# Side-Chain Swaps in an Antibody Fv Against a CSD Domain-Containing Protein

The target, a CSD (cold-shock domain) domain-containing protein, has this sequence: MAAVTGKVKWFSNVKGYGFIEQEGGQDIFVHYSVIEGEGYKTLSEGDVVRFEIVQGEKGPQATKVVRESQAADQKS

The starting antibody Fv has these chains: VH: EVQLVESGAEVKKPGSSVKVSCKASGYTSGNYVIHWVRQAPGQGLEWMGGILPIIDTVYYAQKFQGRVTITADESTSTAYMELSSLRSEDTAVYYCAREDISTPPGMDVWGQGTTVTVSS VL: QSALTQPASVSGSLGQSVTISCTGTSSDVGRYYEFSWYQQHPGKAPNLMIYESNRASGVSNRFSGSKSGNTASLTISGLQAEDEADYYCSSLSPIMNVVFGGGTKLTVL

The site spans target strands that carry the aromatic residues Trp10, Tyr17, Phe19, Phe29 and His31, along with polar Ser12 and Gln61. Loops contribute Val14, Lys15, Tyr40 and Lys58, and a helix adds Tyr32.

Binder residues are marked VH or VL and numbered sequentially along each chain, not by an antibody scheme. Each design makes one swap in the incumbent, the best design so far, and is compared with it. All structures and outcomes here are computed from models of the interface, and none is measured.

## 1. VL p.Glu34Trp

Replacing glutamate with tryptophan in CDR-L1 gives a poorer predicted binder. The swap trades a negative charge for a bulky ring, but neither version docks reliably in the model, so no contact accounts for the loss. The starting design remains the incumbent.

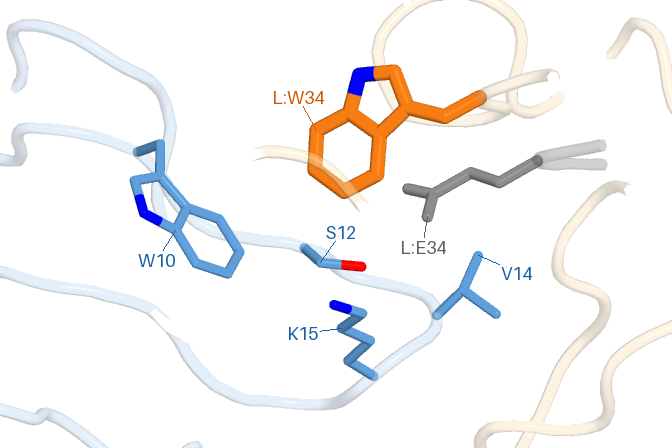
VL p.Glu34Trp is shown with the old side chain in gray, the new one in orange, and target Trp10, Ser12, Val14 and Lys15 in blue. Here and below, any dashes link polar atoms that lie close in one sampled model; some don't hold up in repeat predictions, and the text doesn't count them.

## 2. VH p.Glu99Tyr

With tyrosine for glutamate in CDR-H3, the design underperforms in silico and is set aside. Again an acid gives way to an aromatic residue. The charge may matter, although the placement of the Fv is too uncertain, before and after, to show how.

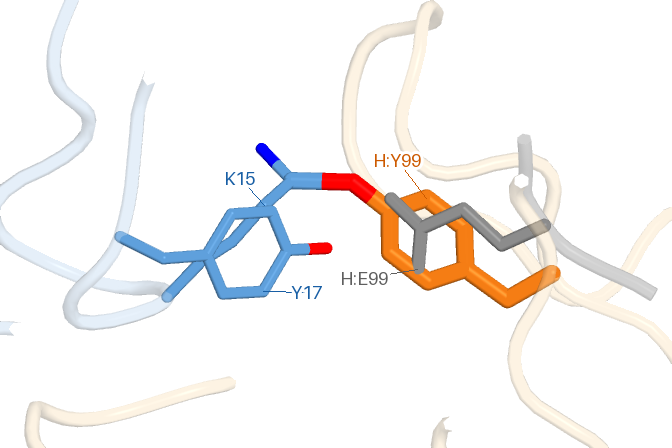
VH p.Glu99Tyr appears with target Lys15 and Tyr17.

## 3. VH p.Ser102Thr

Changing this CDR-H3 serine to threonine leaves predicted binding about the same. Threonine keeps the hydroxyl and adds a methyl group, and the complex stays poorly defined. Serine is retained.

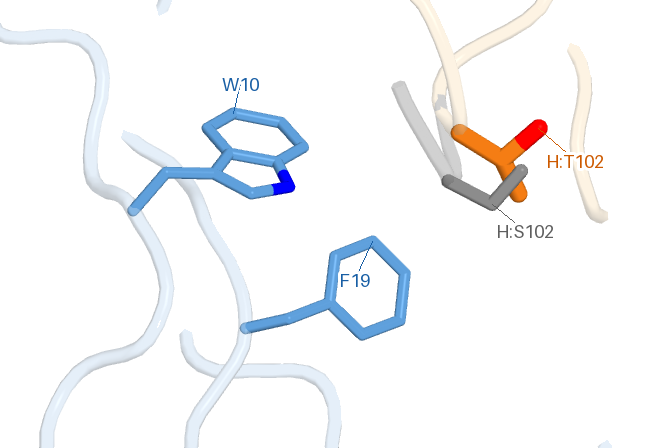
VH p.Ser102Thr is drawn with target Trp10 and Phe19.

## 4. VH p.Pro104Asn

Asparagine in place of a CDR-H3 proline performs on a par with the incumbent in silico. The proline's contacts cannot be assigned, and the more flexible asparagine finds no consistent partner on the target. The swap is not kept.

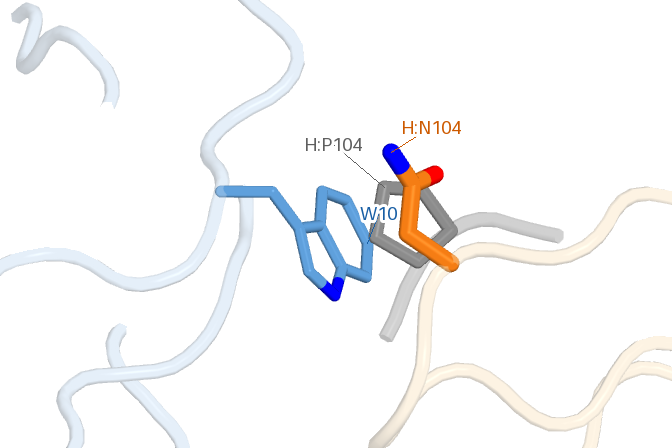
VH p.Pro104Asn is shown near target Trp10, with the old binder superimposed on the new pose.

## 5. VL p.Tyr33Glu

With glutamate replacing tyrosine in CDR-L1, the design outperforms the incumbent in silico by a wide margin. The previously uncertain complex now has a defined arrangement, in which VL Glu33 rests against target Val14.

That contact alone hardly explains so large a gain. The tyrosine ring may have crowded the target loop, or an added negative charge may suit the neighborhood of target Lys15. This design becomes the incumbent.

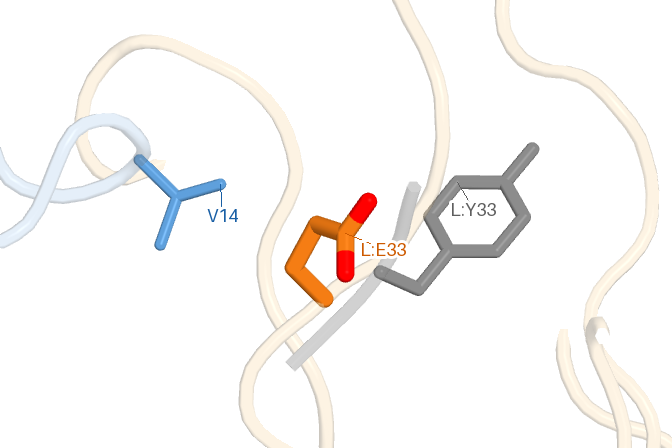
VL p.Tyr33Glu is drawn beside target Val14.

## 6. VH p.Ser102Thr

The serine-to-threonine swap in CDR-H3, now made on the new incumbent, again makes little difference to predicted binding. Serine only grazes target Phe19, whereas threonine packs against it. The closer contact brings no clear advantage, so serine stays.

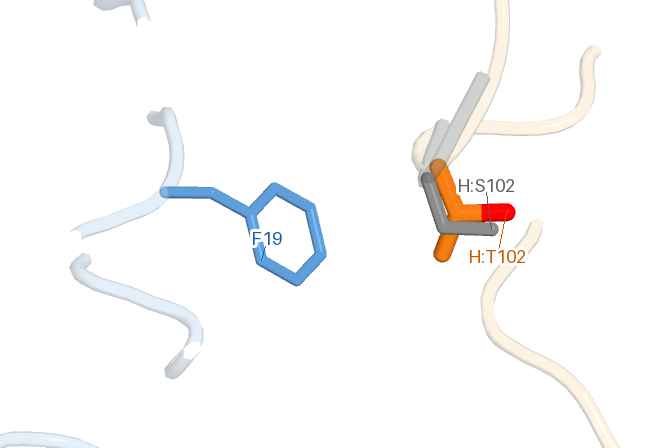
VH p.Ser102Thr appears with target Phe19.

## 7. VL p.Leu92Val

Shortening a CDR-L3 leucine to valine yields a comparable predicted binder. Both side chains lie against target Val14 and Lys15, which suggests that either aliphatic shape can cover this patch. The incumbent keeps its leucine.

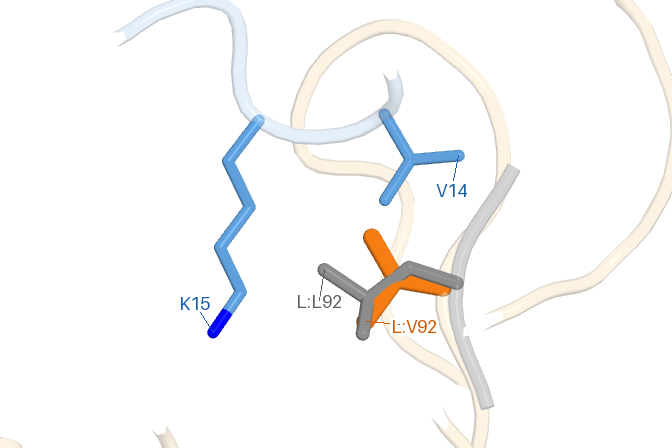
VL p.Leu92Val is shown with target Val14 and Lys15.

## 8. VH p.Asn31Phe

Phenylalanine for asparagine in CDR-H1 underperforms in silico. The asparagine only brushes target Phe19 and Lys58, while the new ring settles against target Phe19 and Phe29. VH Ser102 also gains packing with target Phe19.

The losses fall on the other chain. VL Glu34 gives up its hydrogen bond to target Ser12 and its packing with Val14, and VL Tyr51 loses its hydrogen bond to target Lys15. The ring plausibly shifts the whole Fv, buying local packing at a greater cost elsewhere. Asparagine stays.

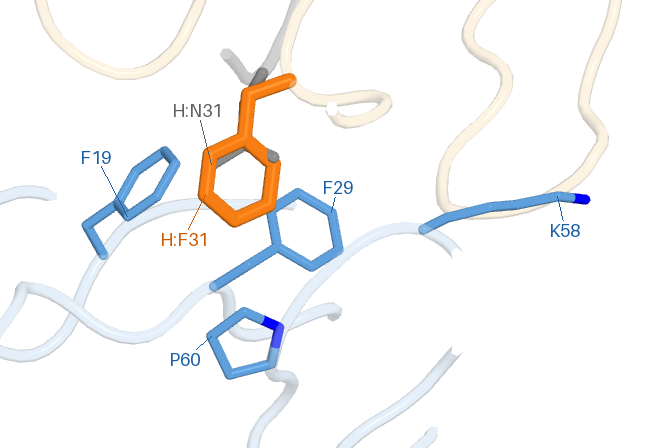
VH p.Asn31Phe is drawn among target Phe19, Phe29, Lys58 and Pro60.

## 9. VH p.Val33Ile

Predicted binding is essentially unchanged when this CDR-H1 valine becomes isoleucine. The extra carbon turns a glancing contact with target Tyr17 into fuller packing. As at VH position 102, more contact does not by itself improve the design, and the incumbent stands.

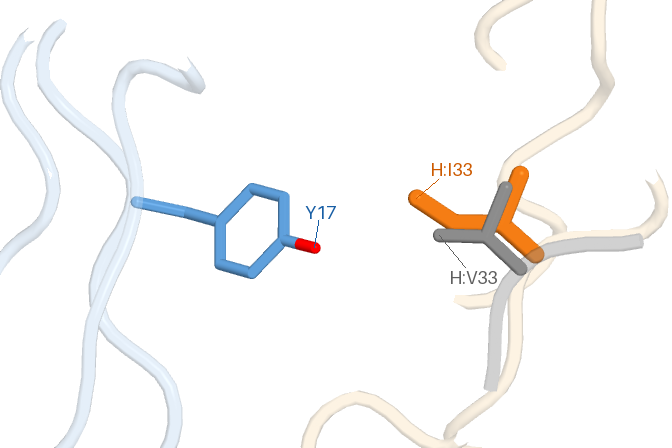
VH p.Val33Ile appears beside target Tyr17.

## 10. VH p.Ile54Glu

Exchanging isoleucine for glutamate in CDR-H2 produces a far poorer predicted binder. Isoleucine nestles against target Phe29, Lys58 and Gln61, and its backbone hydrogen-bonds to Gln61. Glutamate still meets target Lys58 and forms hydrogen bonds with that residue's backbone and with Gln61, but it leaves Phe29.

Elsewhere, VH Glu74 loses its packing with target Lys58, while VH Val33 closes on target Tyr17. The new hydrogen bonds probably cannot repay the lost nonpolar contact and the cost of stripping water from a carboxylate. Isoleucine is retained.

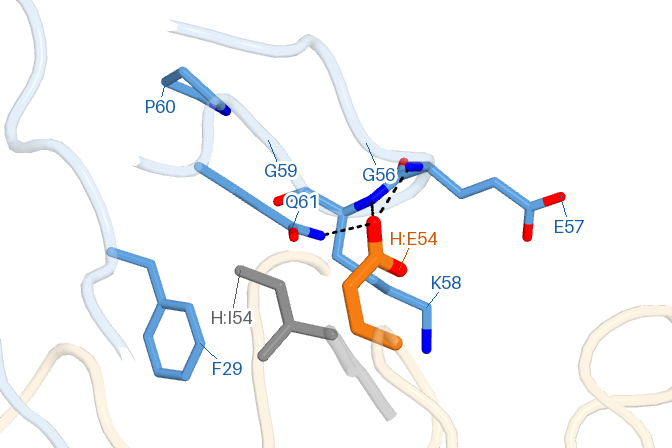
VH p.Ile54Glu is shown with target Phe29 and the stretch from Gly56 to Gln61.

## 11. VH p.Leu52Ile

The design with isoleucine for leucine in CDR-H2 underperforms severely in silico. Leucine sits against target Tyr17 and Phe29, but with its isomer the model no longer settles on a reliable complex. Moving the branch next to the backbone may spoil the fit to these rings, even though size and hydrophobicity are conserved. The swap is dropped.

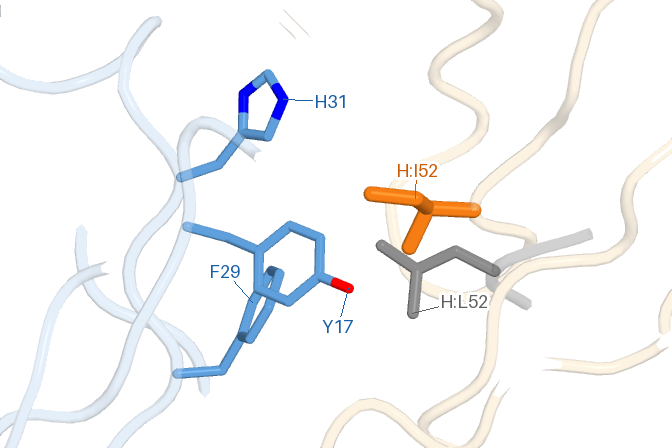
VH p.Leu52Ile is drawn with target Tyr17, Phe29 and His31.

## 12. VH p.Asp100Pro

Proline in place of aspartate in CDR-H3 makes a better predicted binder. Aspartate has no persistent target contact, and proline only skims target Tyr17. Meanwhile, VH Asn31 gains a hydrogen bond to the backbone of target Lys58.

The benefit is probably indirect: proline may hold the loop in a useful shape, or removing an acid with no target partner may help. The new incumbent carries this swap together with VL p.Tyr33Glu.

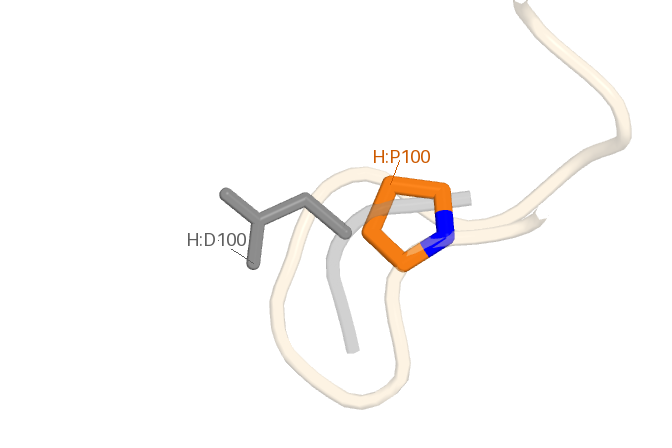
VH p.Asp100Pro is shown with no target residue near enough to be drawn.

## 13. VH p.Tyr59Val

Cutting a CDR-H2 tyrosine down to valine gives a much poorer predicted binder. Tyrosine hydrogen-bonds to target His31, whereas the valine design has no dependable docking arrangement. Valine lacks both the reach and the hydroxyl, and either loss could be responsible. Tyrosine stays.

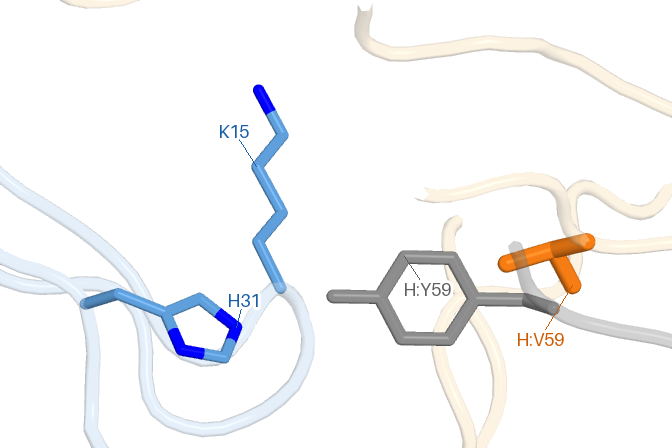
VH p.Tyr59Val appears with target Lys15 and His31.

## 14. VH p.Leu52Phe

When the CDR-H2 leucine is enlarged to phenylalanine, the design greatly underperforms in silico. Leucine packs against target Tyr17, but the ring makes only faint contact with target Lys15 and Tyr17.

The wider interface rearranges. VH Ile55 picks up target Tyr17, VL Met96 picks up target Val14, and the hydrogen bond to target Ser12 passes from VL Glu34 to VL Glu33. VH Ile54 loses its backbone hydrogen bond to target Gln61, and VH Ile101 parts from target Phe29. Since isoleucine also fares badly, this position seems to depend on leucine's particular shape, and leucine is kept.

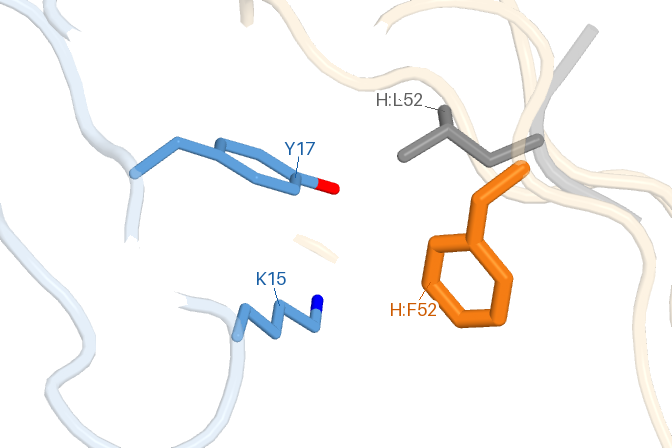
VH p.Leu52Phe is shown with target Lys15 and Tyr17, with the old binder superimposed on the new pose.

## 15. VL p.Ile95Gln

A far poorer predicted binder results from replacing this CDR-L3 isoleucine with glutamine. Isoleucine lies against target Gly16 and Tyr32. Glutamine loses that packing and shows only a main-chain hydrogen bond with the backbone of target Val14, which makes no use of its side chain. The patch appears to prefer a nonpolar partner, and the incumbent holds.

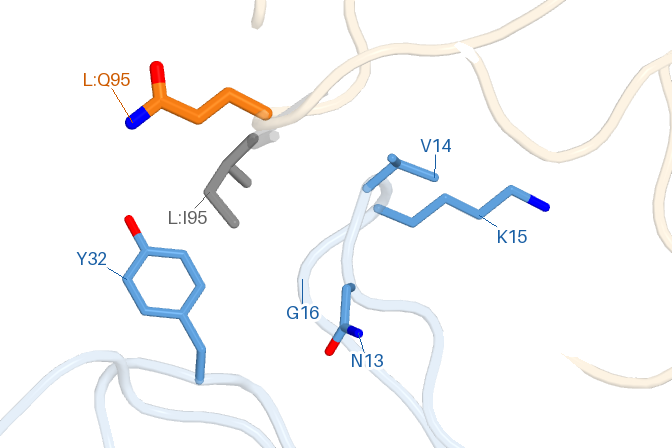
VL p.Ile95Gln is drawn with target Asn13, Val14, Lys15, Gly16 and Tyr32.

## 16. VH p.Pro53Leu

With leucine for proline in CDR-H2, the design outperforms the incumbent in silico and takes its place. Both residues make only marginal contact with target Lys58, so the contacts do not explain the gain. Removing the proline ring may let the flanking VH Leu52 and VH Ile54 sit more comfortably.

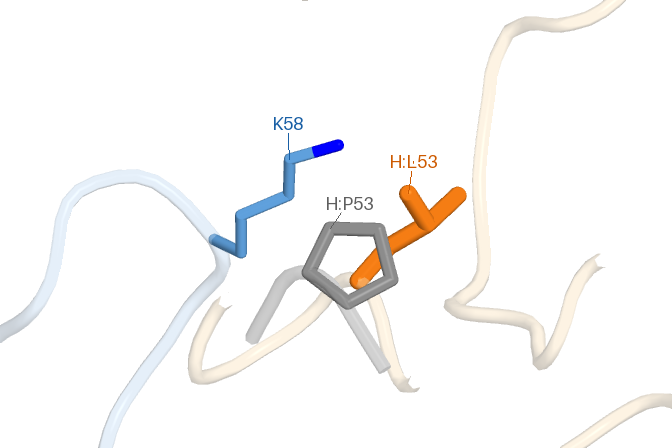
VH p.Pro53Leu appears near target Lys58.

## The resulting design

The best design overall combines VL p.Tyr33Glu, VH p.Asp100Pro and VH p.Pro53Leu. It is a far better predicted binder than the start, and its interface is modelled with confidence.

Its sequence is: VH: EVQLVESGAEVKKPGSSVKVSCKASGYTSGNYVIHWVRQAPGQGLEWMGGILLIIDTVYYAQKFQGRVTITADESTSTAYMELSSLRSEDTAVYYCAREPISTPPGMDVWGQGTTVTVSS VL: QSALTQPASVSGSLGQSVTISCTGTSSDVGRYEEFSWYQQHPGKAPNLMIYESNRASGVSNRFSGSKSGNTASLTISGLQAEDEADYYCSSLSPIMNVVFGGGTKLTVL

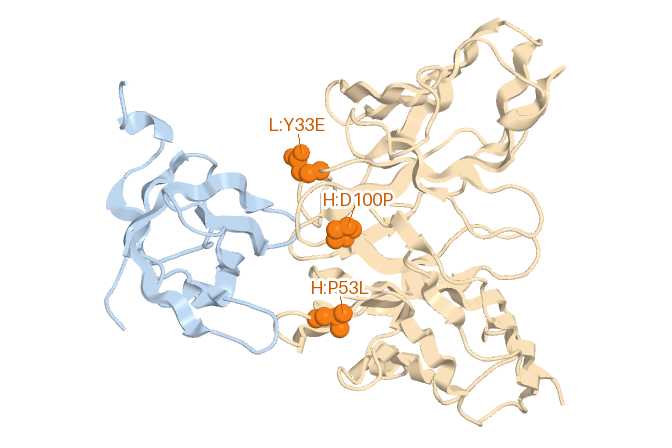
The whole complex is shown with the target in pale blue, the binder in pale orange, and side chains that differ from the start as orange spheres.

## What this target wants from a binder

Over the target's aromatic strands, the predictions favor well-fitted aliphatic side chains. VH Leu52 and VH Val33 cover target Tyr17, VH Ile54 meets target Phe29 and Gln61, and VH Ile101 spans target Tyr17, Phe19 and Phe29. Target His31 takes packing from VH Ile55 and a hydrogen bond from VH Tyr59, while VL Ile95 covers target Gly16, Tyr32 and Tyr40.

Around the target's loops, the models favor acids alongside nonpolar packing. Target Lys15 forms salt bridges with VL Glu34 and VH Glu99, which may explain why aromatic swaps there fare poorly, and it hydrogen-bonds to VL Tyr51. Target Val14 is surrounded by VL Glu33, Glu34, Leu92 and Pro94, and its backbone pairs with that of VL Met96. Target Lys58 forms a salt bridge with framework VH Glu74.

The predictions also favor VH Pro100 and VH Leu53, which scarcely touch the target and may act through loop shape, and they tolerate conservative swaps at VH positions 33 and 102 and VL position 92. They weigh against tyrosine at VL position 33, phenylalanine at VH position 31, reshaping VH Leu52, shortening VH Tyr59, and putting charged or polar side chains in place of VH Ile54 or VL Ile95.